# Designing an antibody against a FeoA domain protein

The binder covers a surface built around a protruding loop, which presents a leucine among small polar residues and a lysine. An arginine on a strand lies to one side, and a loop near the N-terminus lies to the other. This surface belongs to a FeoA domain protein from Candidatus Venteria ishoeyi, and the binder is an antibody Fv.

Target sequence: MTLDQLHKGDTATILQIDADKALKSRLNAFGMVKGASISVGAFSLAKSTMEVVINHSKIALRTSEAGKIQVSQ

Starting design: VH: EVQLEQSGAELMKPGASVKISCKATGYPITSHDLEWIKQRPGHSLEWIGEIASVDGDIYYNEKVKGKVTFTADASSNTAYMQLSSLTSEDSAVYYCARYEDGILYWGQGTTLTVSS VL: DIELTQSPATLSVTPGDSVSLSCRASQSVGKDLHWYQQKSHESPRLLIKYANQRESGIPSRFSGSGSGTDFTLSINSVETEDFGVYFCQQINKPPVTFGGGTKLDIK

Predicted structure:
Amino acid sequence: MTLDQLHKGDTATILQIDADKALKSRLNAFGMVKGASISVGAFSLAKSTMEVVINHSKIALRTSEAGKIQVSQ
Amino acid sequence: EVQLEQSGAELMKPGASVKISCKATGYPITSHDLEWIKQRPGHSLEWIGEIASVDGDIYYNEKVKGKVTFTADASSNTAYMQLSSLTSEDSAVYYCARYEDGILYWGQGTTLTVSS
Amino acid sequence: DIELTQSPATLSVTPGDSVSLSCRASQSVGKDLHWYQQKSHESPRLLIKYANQRESGIPSRFSGSGSGTDFTLSINSVETEDFGVYFCQQINKPPVTFGGGTKLDIK
């Protein structure tokens, strides 16, 4: 399943990132790597962005970007 | 201490355009999503759309696409909604609202009256 | 779009009465439903967030319940300051939609 398919309050483990080199590099810089724990916060009203918590930091992602991140619960 | 101050009431003729302002105090307006909502008497409230904090991306409710244009000016800490080709159906109170964690924090509203 | 149907449309009560206001969604919204109070010429005031969480500063006589499609706002021992219109709002699926409101008249 992908990160954008989770709901507010869910926690999951990152399995892999299926993104181009630039996006993957940016996500890795936030600590989004295989085996990292990630929590889902609020979605925007348009559902086009979502907050996630990783390494105790809140980060806003486009839901299209989150859809490239495979996770397991 | 977070406040949203909207521009004053507008009386407009059909076919005109109007620009409603929403000034933030107490936070950078670009740091949170900003929502616009329409309230017509006798109708449900209607979400118009948002300016996202992520790169200022703009999302419109499909029902109002082509009617509205959102902009923001970081230097004045003010967002704007422009309505074009006004009709009587555009007569409403318009709110801007700051979005945080599922919750809206509303401005005071701007009354628009479109009358021939 | 998810329709929110509020009932009754108008409710006339005597201070001290207890009331329940209904909001029904056309499809499940989970707990992604908020309740607002709006008085004449004012912006909406948040009462209950996420179906059942009372907002800070809201009197304890207000409570919310429900999930999925059926939601209730309860006001225990209505006070004269409670008159106004009450709206539900769903944030589960875009576009965000609101109910048509229930007008609470105090007699």
């Amino acid at each position: 399943m992908t990160l954008d398919q989770l709901h507010k309050g869910d926690t999951a483990t990152i399995l892999q990132i299926d993104a181009d080199k630039a996006l993957k590099s940016r996500l890795n810089a936030f600590g989004m790597v295989k085996g990292a724990s990630i929590s889902v916060g609020a979605f925007s009203l348009a559902k086009s962005t979502m907050e996630v918590v990783i390494n105790h930091s809140k980060i806003a992602l486009r839901t299209s970007e989150a859809g490239k991140i495979q996770v397991s619960q | 201490e977070v406040q949203l101050e909207q521009s004053g009431a507008e009386l407009m003729k059909p076919g005109a355009s109007v620009k409603i302002s929403c000034k933030a105090t107490g936070y950078p307006i670009t740091s949170h999503d900003l929502e616009w909502i329409k309230q017509r008497p006798g109708h449900s409230l209607e979400w118009i759309g948002e300016i996202a904090s992520v790169d200022g991306d703009i999302y419109y409710n499909e029902k109002v696409k082509g009617k509205v244009t959102f902009t923001a000016d970081a230097s004045s800490n003010t967002a704007y909604m422009q309505l074009s080709s006004l009709t009587s159906e555009d007569s409403a109170v318009y709110y801007c609202a700051r979005y945080e964690d599922g919750i809206l924090y509303w401005g005071q509203g701007t009354t628009l009256t479109v009358s021939s | 779009d998810i329709e929110l149907t509020q009932s009754p449309a108008t409710l006339s009560v005597t201070p001290g009465d207890s009331v329940s206001l209904s909001c029904r969604a056309s499809q499940s919204v989970g707990k992604d439903l908020h309740w607002y109070q709006q008085k004449s010429h004012e912006s909406p005031r948040l009462l209950i967030k996420y179906a059942n969480q009372r907002e800070s500063g809201i009197p304890s006589r207000f409570s919310g319940s429900g999930s999925g499609t059926d939601f209730t706002l309860s006001i225990n021992s209505v006070e004269t300051e409670d008159f106004g219109v009450y709206f539900c709002q769903q944030i589960n699926k875009p576009p965000v939609t609101f109910g048509g409101g229930t007008k609470l008249d105090i007699k």

The structures here are computed models, so every effect on binding is a prediction rather than a measurement. Residues are numbered sequentially along each chain, not by an antibody numbering scheme. Each variant is made from the current lead, the best design so far, and compared with it.

## Heavy-chain CDR-H2 and CDR-H3

Problem: Heavy-chain Y59, in CDR-H2, packs against target A46 and S48. What does Y59L do?

Solution: Predicted binding is about the same, and the starting design remains the current lead. Leucine only grazes A46, and packing by heavy-chain E50, V54 and Y99 thins out. The aromatic ring appears dispensable, though removing it brings no gain.

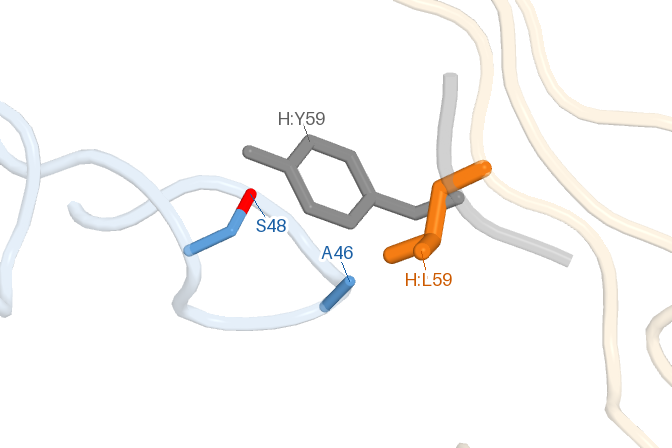
Heavy-chain Y59L beside target A46 and S48, with the old side chain gray, the new one orange and target residues blue. Each close-up shows one of several predicted models, with close polar atoms joined by dashes; the discussion ignores those that don't recur across predictions.

Problem: Heavy-chain G102, in CDR-H3, just brushes target A42. How does G102L fare?

Solution: The change is expected to hurt and is not kept. The variant cannot be placed reliably on the target. Glycine may supply a backbone shape or clearance that leucine cannot.

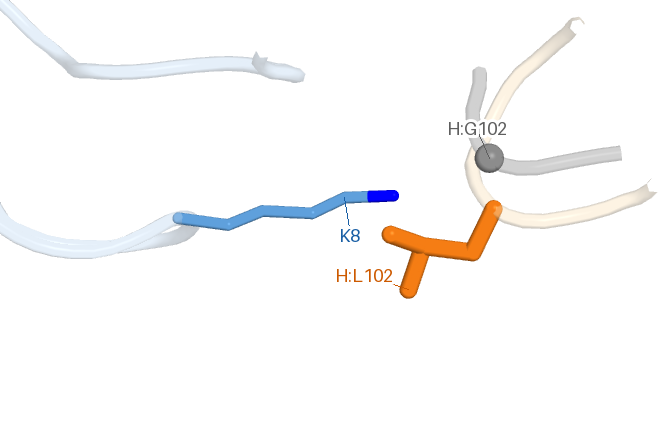
Heavy-chain G102L near target K8.

Problem: Heavy-chain D55 forms a salt bridge with target R62. Heavy-chain Y99 hydrogen-bonds to the backbone of target F43 and packs on F43, S44 and L45. What follows from D55S with Y99W?

Solution: Predicted binding is much weaker, so the pair is dropped. No dependable pose emerges. Serine lacks the charge that suits arginine, while tryptophan adds bulk and gives up the hydroxyl. Either could be responsible.

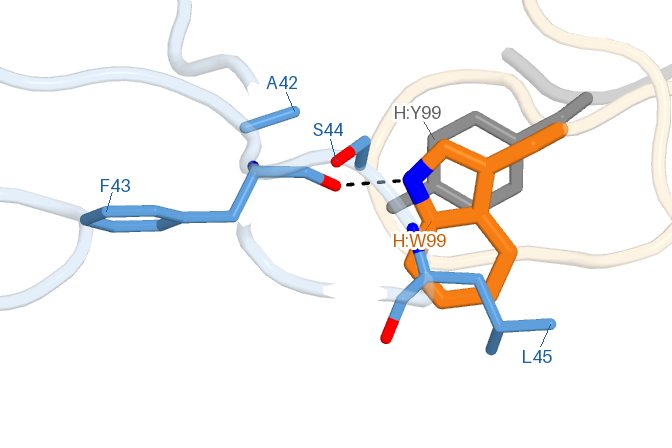
Heavy-chain Y99W with target A42, F43, S44 and L45.

## The target's central loop and R62

Problem: In CDR-L3, light-chain P94 rests on target A46 and K47, and light-chain V96 on L45. What happens with P94I and V96Y?

Solution: This is a far poorer predicted binder and is set aside. Its position on the target is uncertain. Losing proline may loosen CDR-L3, and tyrosine may crowd L45, but the effects cannot be separated.

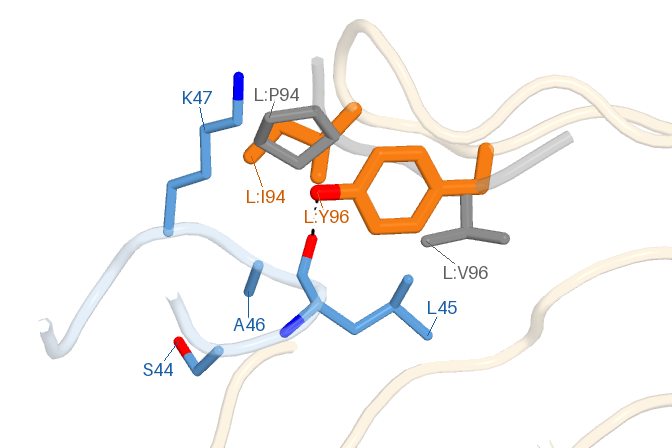
Light-chain V96Y and P94I beside target S44, L45, A46 and K47.

Problem: Heavy-chain E50, in CDR-H2, hydrogen-bonds to target S44 and packs on A46. What is the effect of E50P?

Solution: It is expected to hurt badly, and E50 stays. The model finds no convincing arrangement. Proline cannot make glutamate's side-chain hydrogen bond and may also distort the antibody backbone.

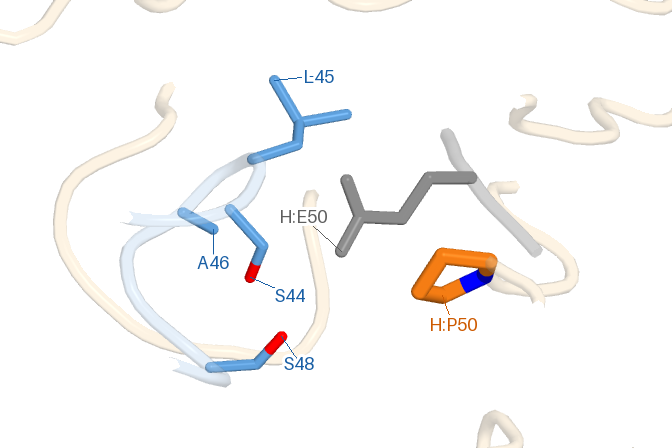
Heavy-chain E50P with target S44, L45, A46 and S48.

Problem: Heavy-chain D55 pairs with target R62, and light-chain V96 touches L45. How does D55G with V96L compare?

Solution: Predicted binding is far weaker, and neither change is carried forward. There is no trustworthy pose to inspect. Glycine removes the acid, and even leucine might be too long beside L45, though the pair does not reveal which matters.

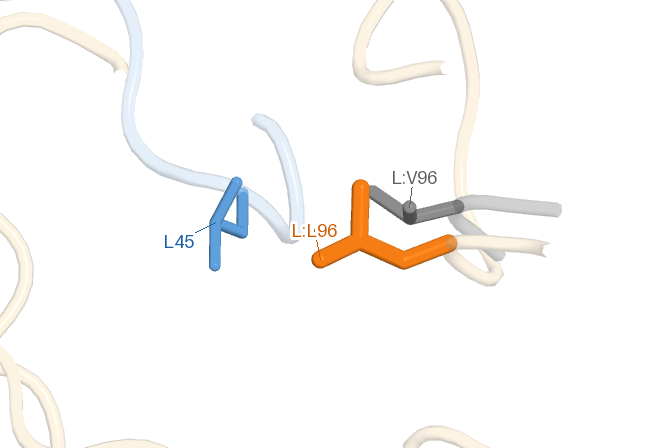
Light-chain V96L next to target L45.

Problem: Heavy-chain D57, in CDR-H2, also forms a salt bridge with target R62. What does D57E do?

Solution: Predicted binding is essentially unchanged, and the current lead stands. Glutamate keeps the salt bridge and packs against R62, while heavy-chain Y59 gains a hydrogen bond to that arginine. The flexible arginine can probably meet an acid of either length, and the added contacts bring no clear benefit.

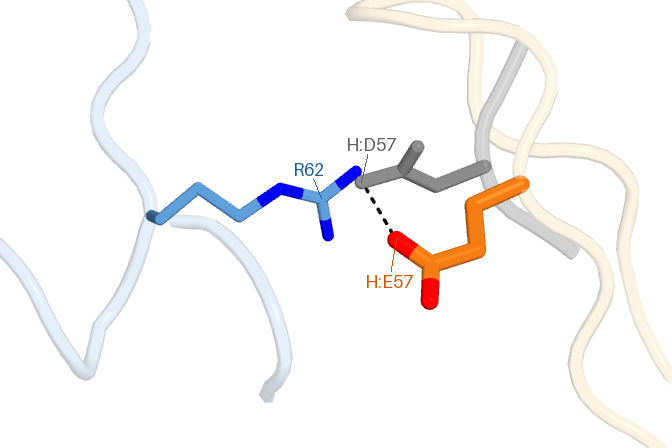
Heavy-chain D57E beside target R62.

Problem: Light-chain N92, in CDR-L3, grazes target K47, while light-chain P94 packs on A46 and K47. What comes of N92P with P94V?

Solution: The pair is expected to hurt greatly and is discarded. The binding arrangement is unresolved. Moving the proline could reshape CDR-L3 where it meets the target's loop.

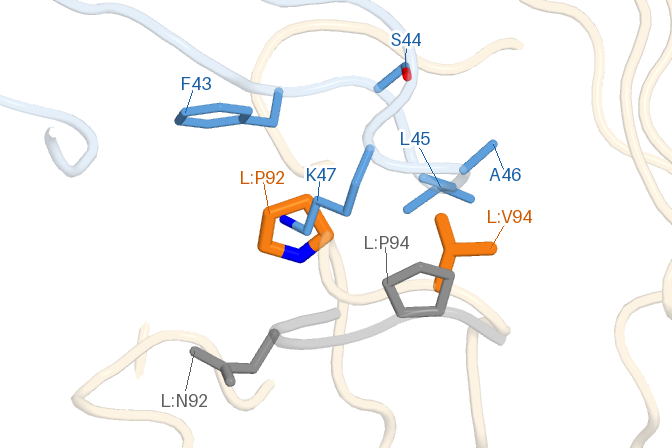
Light-chain P94V and N92P, laid onto the earlier design's pose, with target F43 through K47.

## Around target K8 and L45

Problem: Light-chain Y50, in CDR-L2, packs against target K8. How does Y50R fare?

Solution: It is a poorer predicted binder, so tyrosine stays. Arginine makes no lasting contact with the target, and heavy-chain Y99 stops packing on F43. An aromatic face suits lysine's long side chain, whereas another positive charge probably repels it.

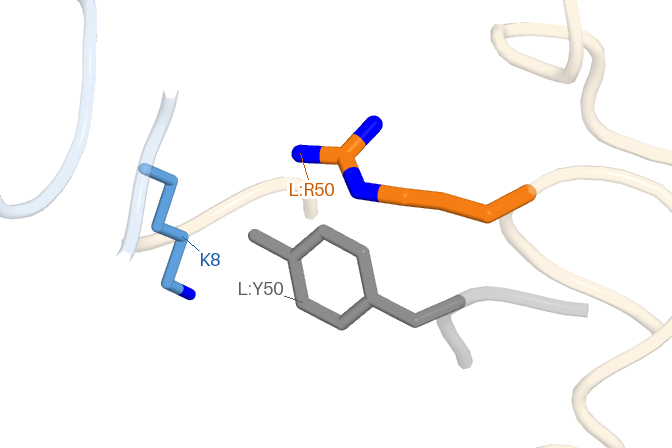
Light-chain Y50R near target K8.

Problem: Light-chain I91 packs on target L45 and hydrogen-bonds through its backbone to K47, which light-chain N92 only skims. What do I91A and N92V do together?

Solution: Predicted binding is much weaker, and both are left behind. No reliable placement is found. Alanine keeps the backbone groups but probably covers less of L45. Valine at position 92 may also contribute.

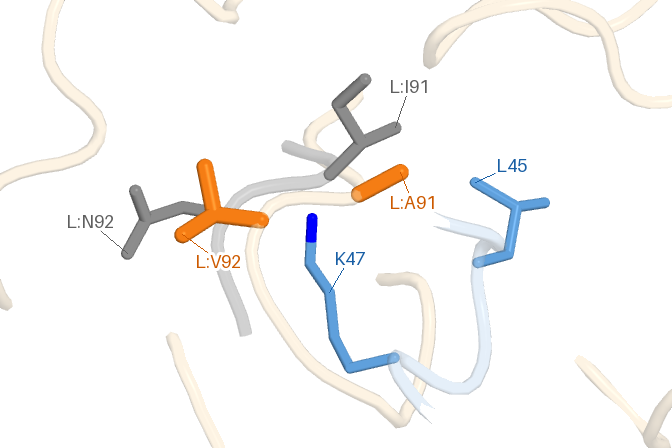
Light-chain I91A and N92V, laid onto the earlier design's pose, with target L45 and K47.

Problem: Heavy-chain Y99 bonds to the target's F43 backbone and, like light-chain I91, packs on L45. What results from Y99F with I91G?

Solution: This is a much poorer predicted binder and goes no further. Its pose is unclear. Phenylalanine lacks the hydrogen-bonding hydroxyl, and glycine strips away a nonpolar wall beside L45. Either loss, or both, could explain the result.

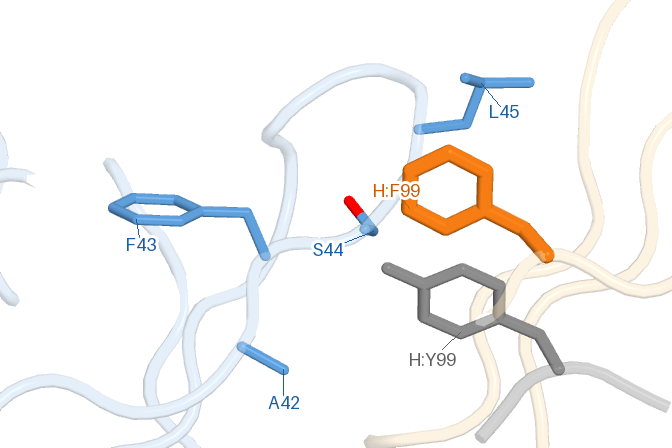
Heavy-chain Y99F against target A42, F43, S44 and L45.

Problem: Heavy-chain D101, in CDR-H3, forms a salt bridge with target K8. What does D101L do?

Solution: The change is expected to hurt severely, and aspartate is retained. The model cannot settle on a complex. Leucine offers the lysine no countercharge, which suggests that this salt bridge is an important anchor.

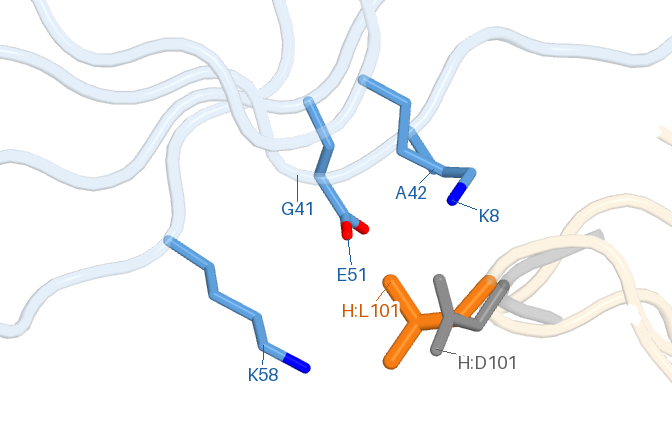
Heavy-chain D101L among target K8, G41, A42, E51 and K58.

## CDR-H2 and CDR-L3

Problem: Heavy-chain D55 pairs with target R62, while light-chain I91 contacts L45 and K47. How do D55F and I91D fare?

Solution: Predicted binding is weaker, so the current lead holds. The variant lacks a credible pose. Phenylalanine forfeits the salt bridge, and aspartate puts a charge beside nonpolar L45. Nothing in the contacts explains why this drop is milder than with the other pairs involving these positions.

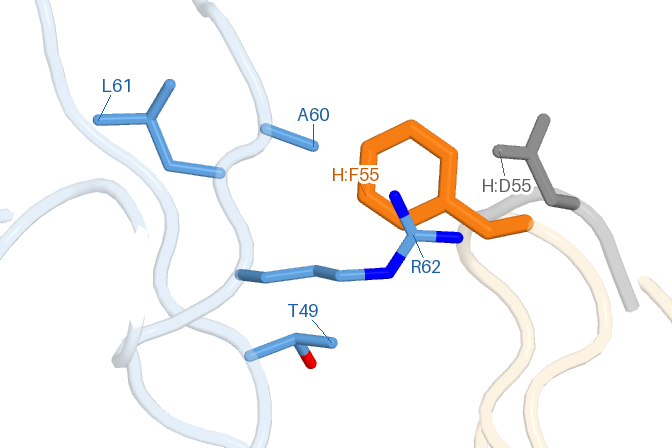
Heavy-chain D55F with target T49, A60, L61 and R62.

Problem: Light-chain V96 packs on target L45. What happens with V96W alone?

Solution: It is a far poorer predicted binder and is not adopted. No firm binding position emerges. Tryptophan probably fills space that L45 needs, a reading consistent with the earlier pairs that put tyrosine or leucine here.

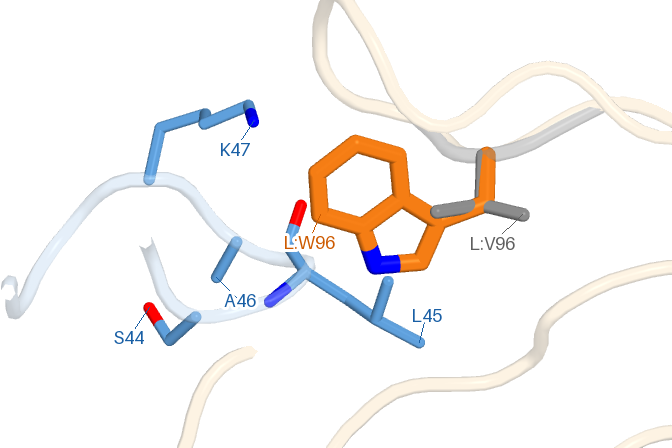
Light-chain V96W, laid onto the earlier design's pose, with target S44, L45, A46 and K47.

Problem: Heavy-chain E50 contacts target S44 and A46. What is the effect of E50I?

Solution: Predicted binding is much weaker, and glutamate again stays. The modeled placement is unreliable. Isoleucine, like proline, has no polar side-chain group, so this position probably needs one facing the target's serines, although shape may matter too.

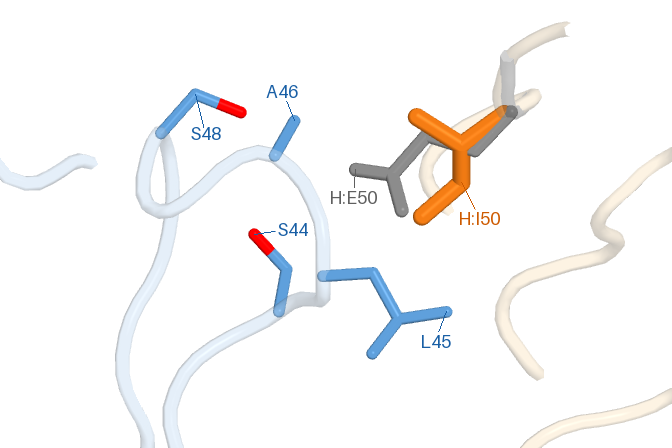
Heavy-chain E50I, laid onto the earlier design's pose, with target S44, L45, A46 and S48.

## Heavy-chain and light-chain contacts across the site

Problem: Heavy-chain Y59 lies on target A46 and S48, and light-chain Y50 on K8. What follows from Y59K with Y50F?

Solution: The pair is expected to hurt and is dropped. No well-defined complex results. Since leucine is tolerated at heavy-chain 59, ring loss alone seems an unlikely cause. Lysine's charge near target R62 may matter, as may the missing hydroxyl at light-chain 50.

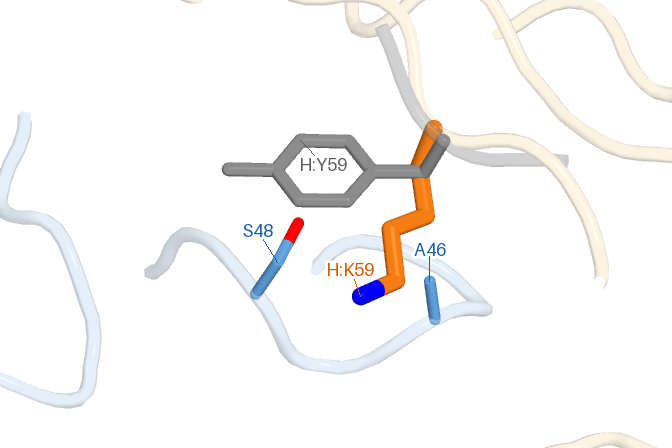
Heavy-chain Y59K beside target A46 and S48.

Problem: Heavy-chain E35, in CDR-H1, packs on target L45, and light-chain N92 lightly touches K47. What do E35Q and N92D do?

Solution: The pair is expected to help, and this variant becomes the current lead. Q35 still packs on L45, D92 still only grazes K47, and heavy-chain E50 gains a hydrogen bond to target S48. Glutamine may be easier to bury against leucine than a charged glutamate, and aspartate may suit the nearby lysine even without a salt bridge. Neither change is tried alone, so neither can take the credit.

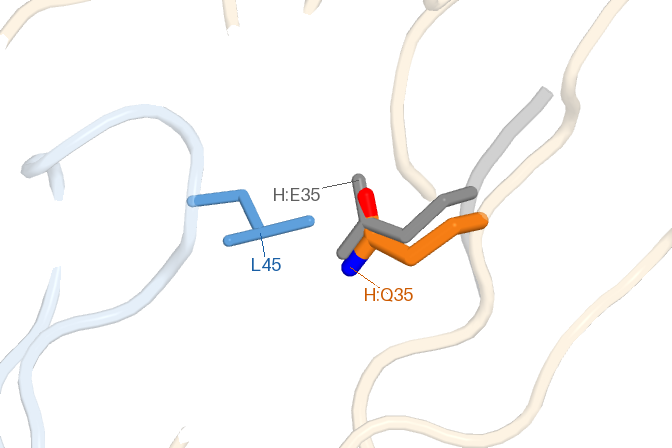
Heavy-chain E35Q beside target L45.

Problem: Light-chain G30, in CDR-L1, has no persistent contact with the target. What does G30Y do in the current lead?

Solution: It is a better predicted binder and takes over as the current lead. Tyrosine packs on target H7, and light-chain D92 gains a hydrogen bond to that histidine. Heavy-chain E50 loses its bond to S48, and heavy-chain V54 no longer packs on R62. The ring probably extends the interface onto surface that glycine cannot reach, outweighing those losses.

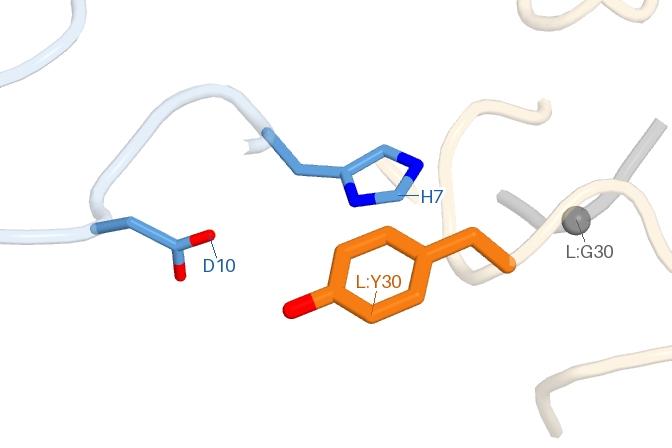
Light-chain G30Y with target H7 and D10.

## The whole interface

The best design overall carries heavy-chain E35Q with light-chain N92D and G30Y. Its predicted binding is much stronger than the starting design's, although confidence in the modeled interface is only moderate.

Final design: VH: EVQLEQSGAELMKPGASVKISCKATGYPITSHDLQWIKQRPGHSLEWIGEIASVDGDIYYNEKVKGKVTFTADASSNTAYMQLSSLTSEDSAVYYCARYEDGILYWGQGTTLTVSS VL: DIELTQSPATLSVTPGDSVSLSCRASQSVYKDLHWYQQKSHESPRLLIKYANQRESGIPSRFSGSGSGTDFTLSINSVETEDFGVYFCQQIDKPPVTFGGGTKLDIK

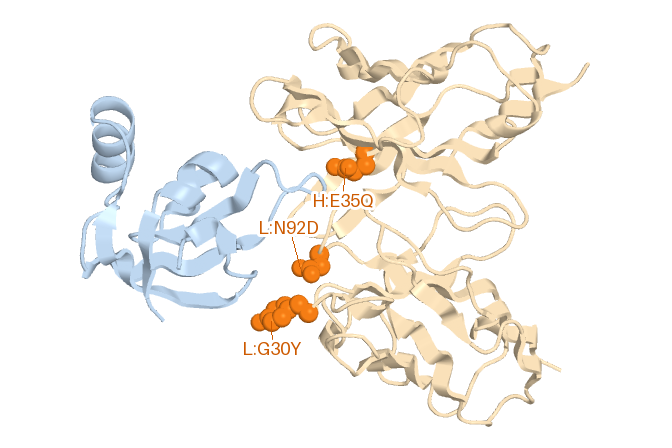
The final complex, with the target pale blue, the binder pale orange and side chains that differ from the start as orange spheres.

What does this target want from a binder? The predictions favor a close-fitting pocket for target L45, lined by heavy-chain Q35, W47 and Y99 and light-chain I91 and V96. Light-chain 96 appears to need a compact nonpolar side chain. Heavy-chain Y99, with its hydrogen bond to the F43 backbone, and light-chain I91 and P94 look worth keeping, though each is changed only alongside another residue. The predictions also favor glutamate at heavy-chain 50, even though the final model shows it only packing on A46, without the starting hydrogen bond to S44.

On the flanks, they favor acids opposite the target's basic residues. Heavy-chain D101 pairs with K8, despite lying near the like charge of target E51. Heavy-chain D55 and D57 meet R62, with glutamate also acceptable at 57. Tyrosines at light-chain 50 and 30 cover target K8 and H7, and light-chain D92 adds a hydrogen bond to H7.

The predictions argue against crowding or hollowing out the L45 pocket, replacing heavy-chain E50 or D101 with nonpolar residues, adding bulk at heavy-chain G102, and placing a positive charge against target K8.